User: The target is an RNA methyltransferase from Nitrososphaerota, possibly just one domain of it.

Target sequence: MKDVGEFIDDLRKTSNGGVSIQAVCADAVYGLEHILQALKITIESEKRKITLVGRPEMDLLLRISCTDQISRALKDIGLRNQAPGCFILFSKEKKKLIKVTRRICNTHLKIDDSVLKPNKTKRALICRRLGVQLNKFLSNDDAFTSYLSERAALLTK

Starting minibinder: MEERIRGRFEVREVEPPNAPPGSRRYRIYDRRSGLFVAVAYSDPDRPPSQIERNPAYVAETPADERLLEEILDELIAELEEERRRARR

Predicted starting complex, target first:
């Protein structure tokens, strides 16, 4: 696969709008719980019609990146060629979700959930991107994930 | 006391990154949903103490909303008392 952006666009096109699809670089993700917290915020925001942007997959991108600027989020955490990435799919329609998941698994991509695992290197990279200093309370995985959730919800420093 | 459990809510004092010395911050979570609820904080340079609620959070019942408001009122009172004490 030569261009991950083209692959994502094709996936969205063929899903017929029934599955929200987003992808981010693995370095931006601090474990499954980080994604789940960001997704909860997007889903609850959509229910209340207060998403940051109209498309829920783009709202999710903003929550993971902790910015309200789509261009900044794409630059900071968008997929890059030859780097590990994370696909995030969500839908109310389970059958469509399974279909899109199957298409991704049938590609030449290697599936490796370990790339999502929290670690000190990821924490340092995320802190640098967000402009914050690592301290004792942010060095704990639960504390750091909780901080990211607050930032995603409030978009404050 | 760093962690407080009040019904479904967990209140934890946290160290705010990039904040002026003397800043205090409480973060509130809903233990059942796992969703971030609100922060209550003070900044010595910018009175009064503030509450910022997660716009995506809605309490499940009116009783939970009343409990949340009680918690926030208590935290603000605590933060303001500390501010008054520090000004002497």
């Amino acid at each position: 696969m030569k261009d991950v952006g083209e692959f994502i666009d094709d996936l969205r096109k063929t899903s017929n709008g029934g599955v929200s699809i987003q992808a981010v670089c693995a370095d931006a993700v601090y474990g499954l719980e980080h994604i789940l917290q960001a997704l909860k915020i997007t889903i609850e925001s959509e229910k209340r019609k207060i998403t940051l942007v109209g498309r829920p997959e783009m709202d999710l991108l903003l929550r993971i990146s902790c910015t309200d600027q789509i261009s900044r989020a794409l630059k900071d955490i968008g997929l890059r060629n030859q780097a590990p990435g994370c696909f995030i799919l969500f839908s109310k329609e389970k059958k469509k979700l399974i279909k899109v998941t199957r298409r991704i698994c049938n590609t030449h991509l290697k599936i490796d959930d370990s790339v999502l695992k929290p670690n000190k290197t990821k924490r340092a990279l995320i802190c640098r991107r967000l402009g914050v200093q690592l301290n004792k309370f942010l060095s704990n995985d639960d504390a750091f994930t909780s901080y990211l959730s607050e930032r995603a919800a409030l978009l404050t420093k | 006391m760093e962690e407080r459990i009040r019904g479904r809510f967990e209140v934890r004092e946290v160290e705010p990154p990039n904040a002026p010395p003397g800043s205090r911050r409480y973060r509130i979570y809903d233990r059942r949903s796992g969703l971030f609820v609100a922060v209550a904080y003070s900044d010595p340079d910018r009175p009064p103490s503030q509450i910022e609620r997660n716009p995506a959070y809605v309490a499940e019942t009116p009783a939970d909303e009343r409990l949340l408001e009680e918690i926030l009122d208590e935290l603000i009172a605590e933060l303001e008392e500390e501010r008054r004490r520090a000004r002497r």

Model: Every structure and binding outcome here is a computer prediction, not a measurement.

User: The first trial makes P17→V and E52→R in the binder. What happens?

Model: The pair is predicted to be advantageous and becomes the baseline. Loop residue V17 fills the same hydrophobic patch as the proline, against target V132, L138 and Y147. On strand 5, E52 only grazes target L154 and T156, whereas R52 rests against L154, plausibly using its long aliphatic stem. Binder Y29 also gains a hydrogen bond to target S146, while binder N18 stops packing against target V132. Either mutation could be responsible for the gain.

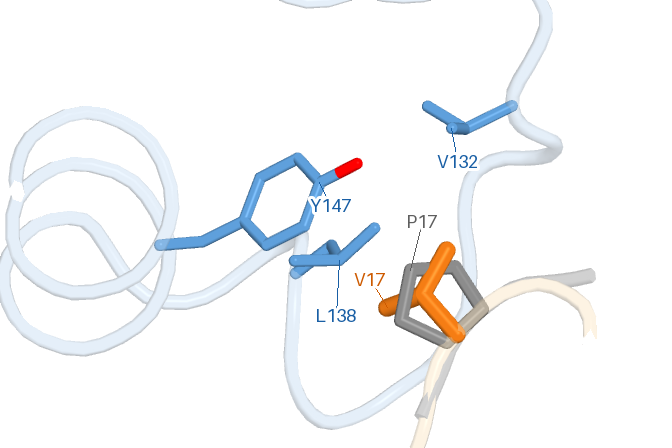
P17→V beside target V132, L138 and Y147, with the old side chain gray, the new one orange and target residues blue. Dashes in these pictures mark polar contacts in a single prediction; the description keeps to bonds found in a majority of the models.

User: What about V17→P with Q50→G?

Model: This is predicted to be damaging, so the baseline stands. Proline touches the same three target residues as valine, and binder position 50, on strand 5, makes no lasting contact either way. The contacts don't explain the loss, though glycine might loosen the strand.

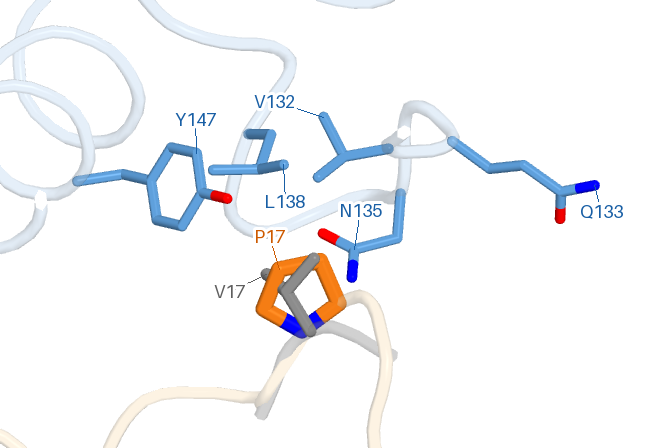
V17→P with target V132, Q133, N135, L138 and Y147.

User: And R53→S alone?

Model: It is predicted to be severely damaging, and no reliable bound arrangement emerges. R53, on strand 5, only brushes target L154, so its direct contacts don't account for so large an effect.

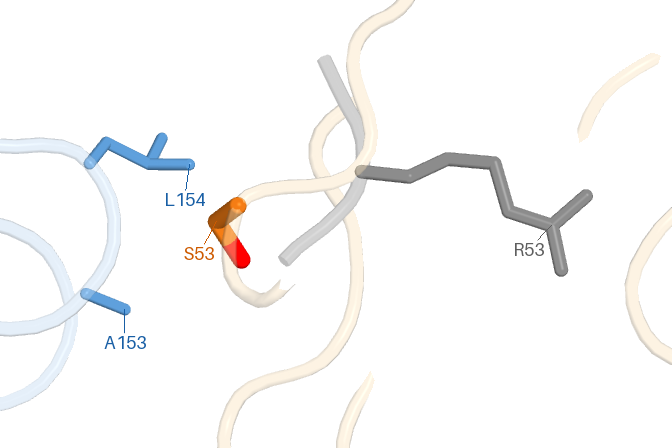
R53→S near target A153 and L154, with the variant overlaid on the earlier design's pose.

User: How does R25→Q with P55→F fare?

Model: Together they are predicted to be very damaging, leaving the binder's placement uncertain. R25, on strand 3, forms a salt bridge with target E150, which neutral glutamine cannot do. Loop residue P55 lightly touches target R48, I50, A153 and L154, and phenylalanine may crowd that spot or alter the loop. Neither mutation can be singled out.

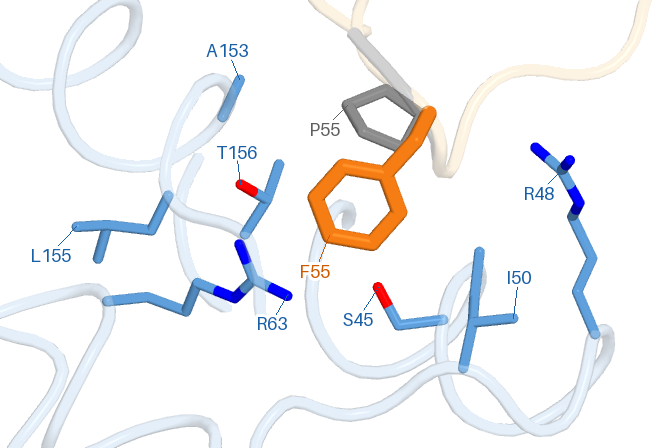
P55→F among target S45, R48, I50, R63, A153, L155 and T156.

User: Next is A56→V.

Model: Valine is predicted to be damaging, and alanine stays. In its loop, A56 lies against target E44 and makes a backbone hydrogen bond to target R48. V56 keeps both and adds target I41, S45 and I50. More contact is not necessarily a better fit: a branched side chain may be awkward this close to the target's helix.

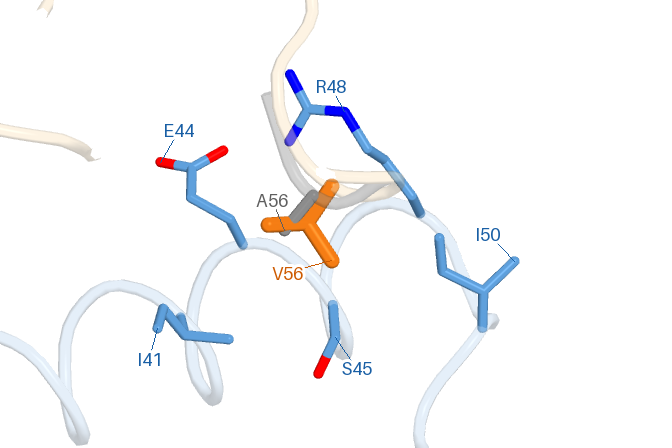
A56→V with target I41, E44, S45, R48 and I50.

User: What if R25→E is combined with A56→E?

Model: The combination is predicted to be highly damaging, with no dependable model of the complex. Binder E25 replaces the salt bridge to target E150 with a like charge, and binder E56 puts another acid beside target E44. Repulsion at either site is a plausible cause.

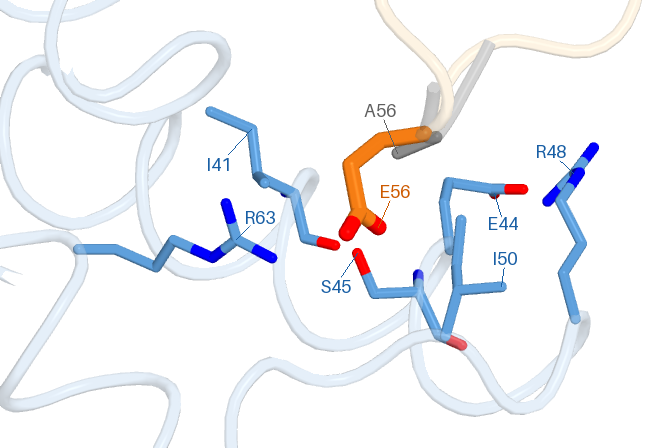
A56→E near target I41, E44, S45, R48, I50 and R63, with the variant overlaid on the earlier design's pose.

User: And R27→K with R52→I?

Model: These too are predicted to be strongly damaging, and the binder finds no convincing position. R27, on strand 3, lies against target S146 and E150 and forms a salt bridge with the latter. Lysine keeps the charge but offers fewer hydrogen-bonding options. Isoleucine is shorter than R52 and may meet target L154 differently. Their effects cannot be separated.

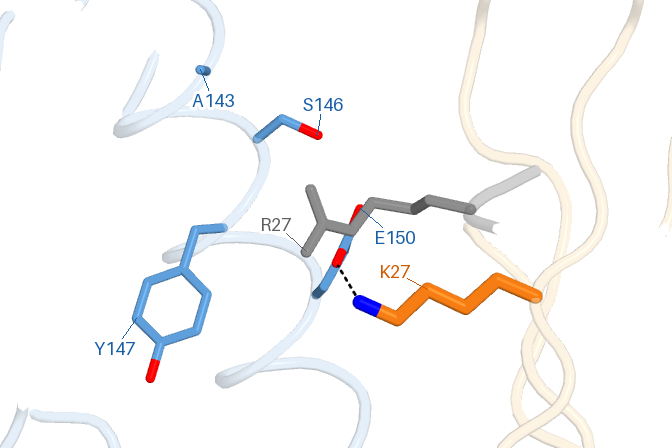
R27→K beside target A143, S146, Y147 and E150.

User: What does R27→Q do?

Model: Glutamine is predicted to be advantageous and joins the baseline. It gives up the salt bridge but hydrogen-bonds to both target E150 and the backbone of target S146, while still packing against S146. An amide of this length seems to suit the site, and binder R25 remains to pair with E150. Elsewhere, binder F36 gains a backbone hydrogen bond to target Q37, while binder N18 and Y29 lose their bonds to target G131 and S146, respectively.

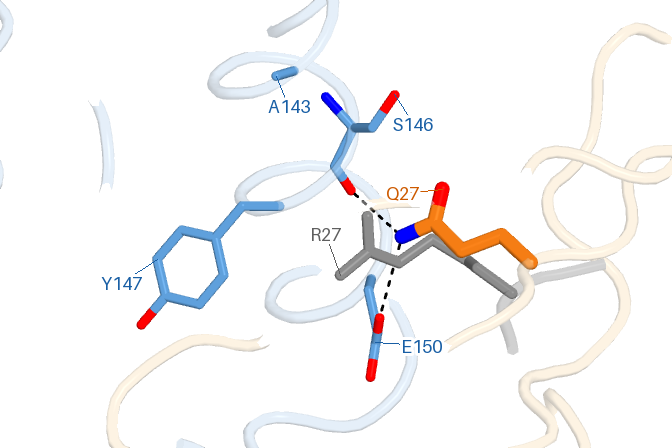
R27→Q beside target A143, S146, Y147 and E150.

User: Then Q27→G?

Model: Removing the side chain is predicted to be severely damaging. G27 has no persistent target contact, so both of glutamine's hydrogen bonds disappear, and the strand may become more flexible. Binder F36 also loses its bond to target Q37. A new bond from binder R52 to the target's L154 backbone apparently cannot compensate.

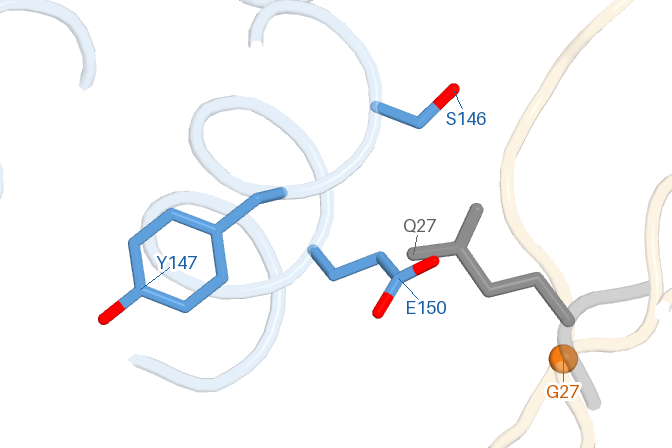
Q27→G with target S146, Y147 and E150.

User: How about L35→E and P55→L?

Model: This pairing is predicted to be very damaging, and it yields no trustworthy docked structure. L35, on strand 4, covers target K40, I41 and E44. Glutamate could pair with the lysine, but it brings charge near a hydrophobic residue and another acid. P55 only skims the target, though its ring may shape the loop. Either change could be the cause.

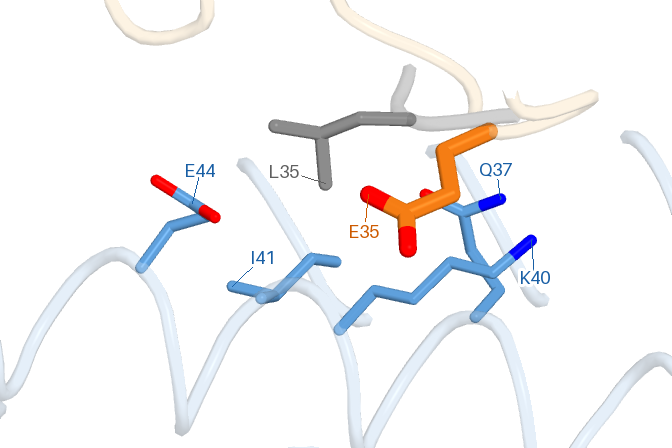
L35→E near target Q37, K40, I41 and E44, with the variant overlaid on the earlier design's pose.

User: What comes of Y29→W with N54→F?

Model: The two are predicted to be advantageous together, and both enter the baseline. On strand 3, Y29 makes only glancing contact with target Q37, S146 and S149, while the larger W29 packs against all three. In the loop, N54 packs only against target A153, whereas F54 also reaches target I41 and E44, spanning two helices. The rings probably bury more surface, though neither is tested alone.

Nearby, binder R52 gains a hydrogen bond to the target's L154 backbone, and binder A56 meets target I50. Binder Q27 and L35 lose packing against target S146 and I41, respectively, and binder F36 loses its bond to target Q37.

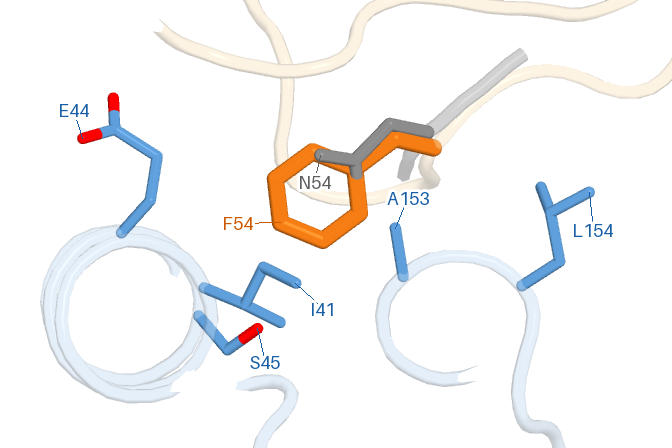
N54→F among target I41, E44, S45, A153 and L154.

User: And V39→M plus P55→I?

Model: That variant is predicted to be heavily damaging. On strand 4, M39 sits against target E150 just as valine does, while I55 loses proline's light contact with the target. Binder I51 and R53 gain contacts with target L154, but the R25 salt bridge goes, as do the bonds from binder Q27 and R52 to the target backbone. One or both mutations may shift how the binder sits.

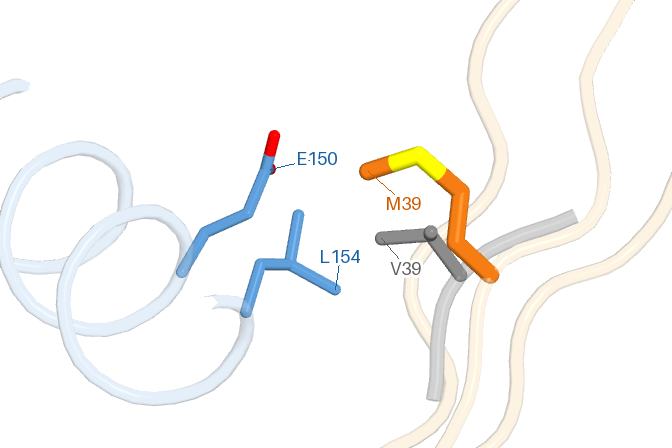
V39→M beside target E150 and L154.

User: What about R25→L with L35→A?

Model: They are predicted to be seriously damaging, with no clear binding mode. Leucine cannot form the salt bridge to target E150, and alanine is probably too short to cover target K40 and E44 as L35 does. Either loss could matter.

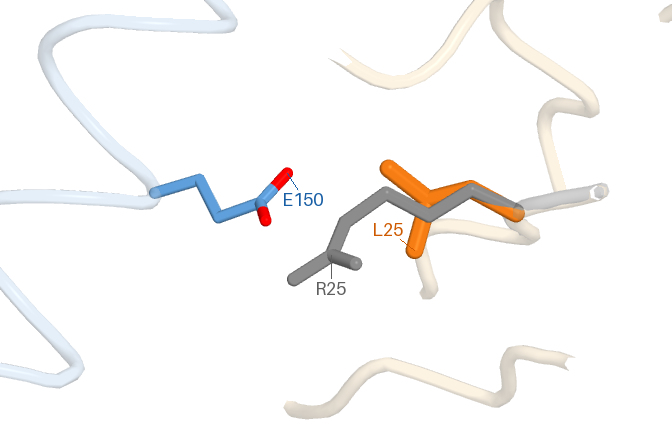
R25→L near target E150, with the variant overlaid on the earlier design's pose.

User: How do Q27→T and A56→R fare?

Model: Jointly, they are predicted to be strongly damaging. The shorter T27 loses both hydrogen bonds and hardly reaches target E150. R56 keeps the backbone bond to target R48 and the contact with target I50, but loses alanine's packing against target E44 and S45, perhaps because it is too large. Binder W29, V39 and V58 also lose contacts, while R12 and L35 gain some.

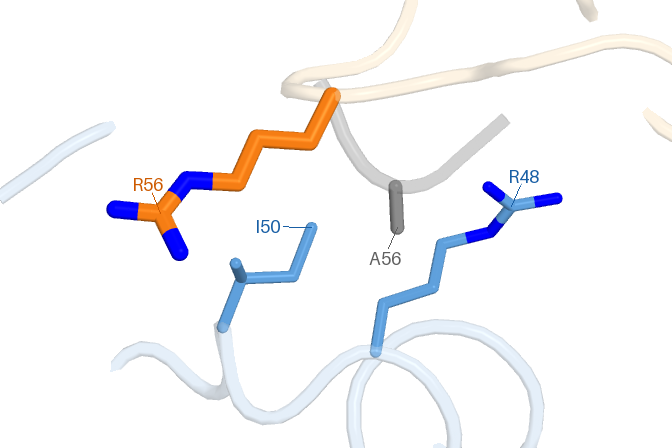
A56→R with target R48 and I50, with the old binder overlaid on the new pose.

User: And A56→E by itself?

Model: Even alone, it is predicted to be severely damaging. E56 retains the backbone bond to target R48 and still lies against target S45 and I50, but no longer packs against target E44. Charge repulsion may contribute, although the valine result suggests that size matters too.

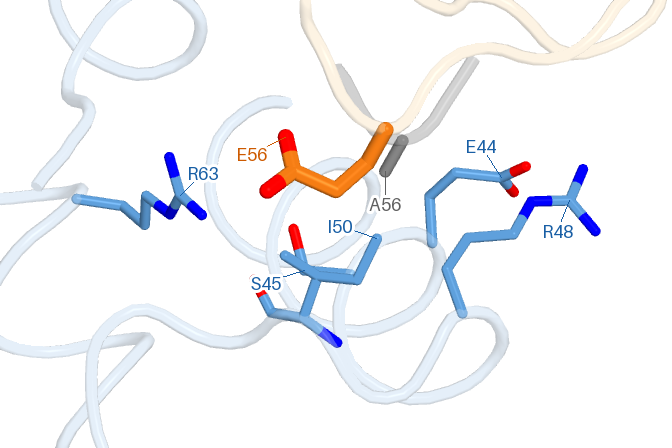
A56→E among target E44, S45, R48, I50 and R63.

User: Which design is best overall, and what does this target want?

Model: The best carries P17→V, R27→Q, Y29→W, E52→R and N54→F. It is predicted to bind far better than the starting design, with a confidently modelled interface.

Final sequence: MEERIRGRFEVREVEPVNAPPGSRRYQIWDRRSGLFVAVAYSDPDRPPSQIRRFPAYVAETPADERLLEEILDELIAELEEERRRARR

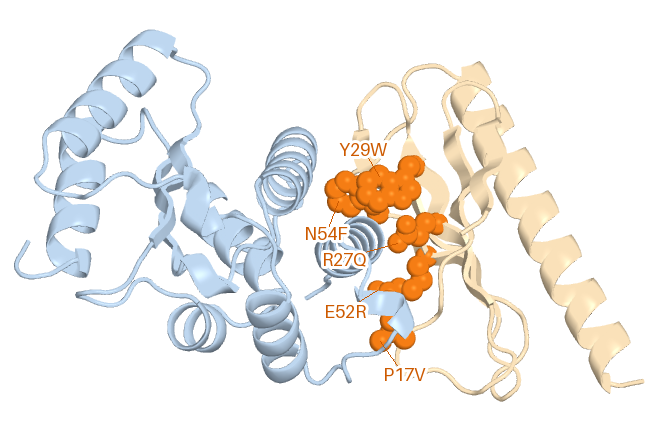
The whole final complex, with the target pale blue, the binder pale orange and side chains that differ from the start as orange spheres.

The predictions favor nonpolar coverage of the target's helices: binder V17 against V132, L138 and Y147, binder L35 against K40 and E44, and binder R52's long side chain against L154. They also favor aromatic rings, with binder W29 over Q37, S146 and S149, and binder F54 across I41, E44 and A153. These preferences come from paired mutations. Binder F36 covers target E150, A153 and L154 but is never varied.

Target E150 is the polar hub. The favored arrangement gives it a salt bridge from binder R25 and a hydrogen bond from binder Q27, which also bonds to the target's S146 backbone. At binder position 56, the predictions favor a small alanine beside target E44, S45 and I50, with its backbone bonded to target R48.

They argue against glycine at binder position 27, serine at 53, and larger or acidic side chains at 56. Replacing binder R25, L35 or P55 also looks risky, though each is changed only alongside another mutation.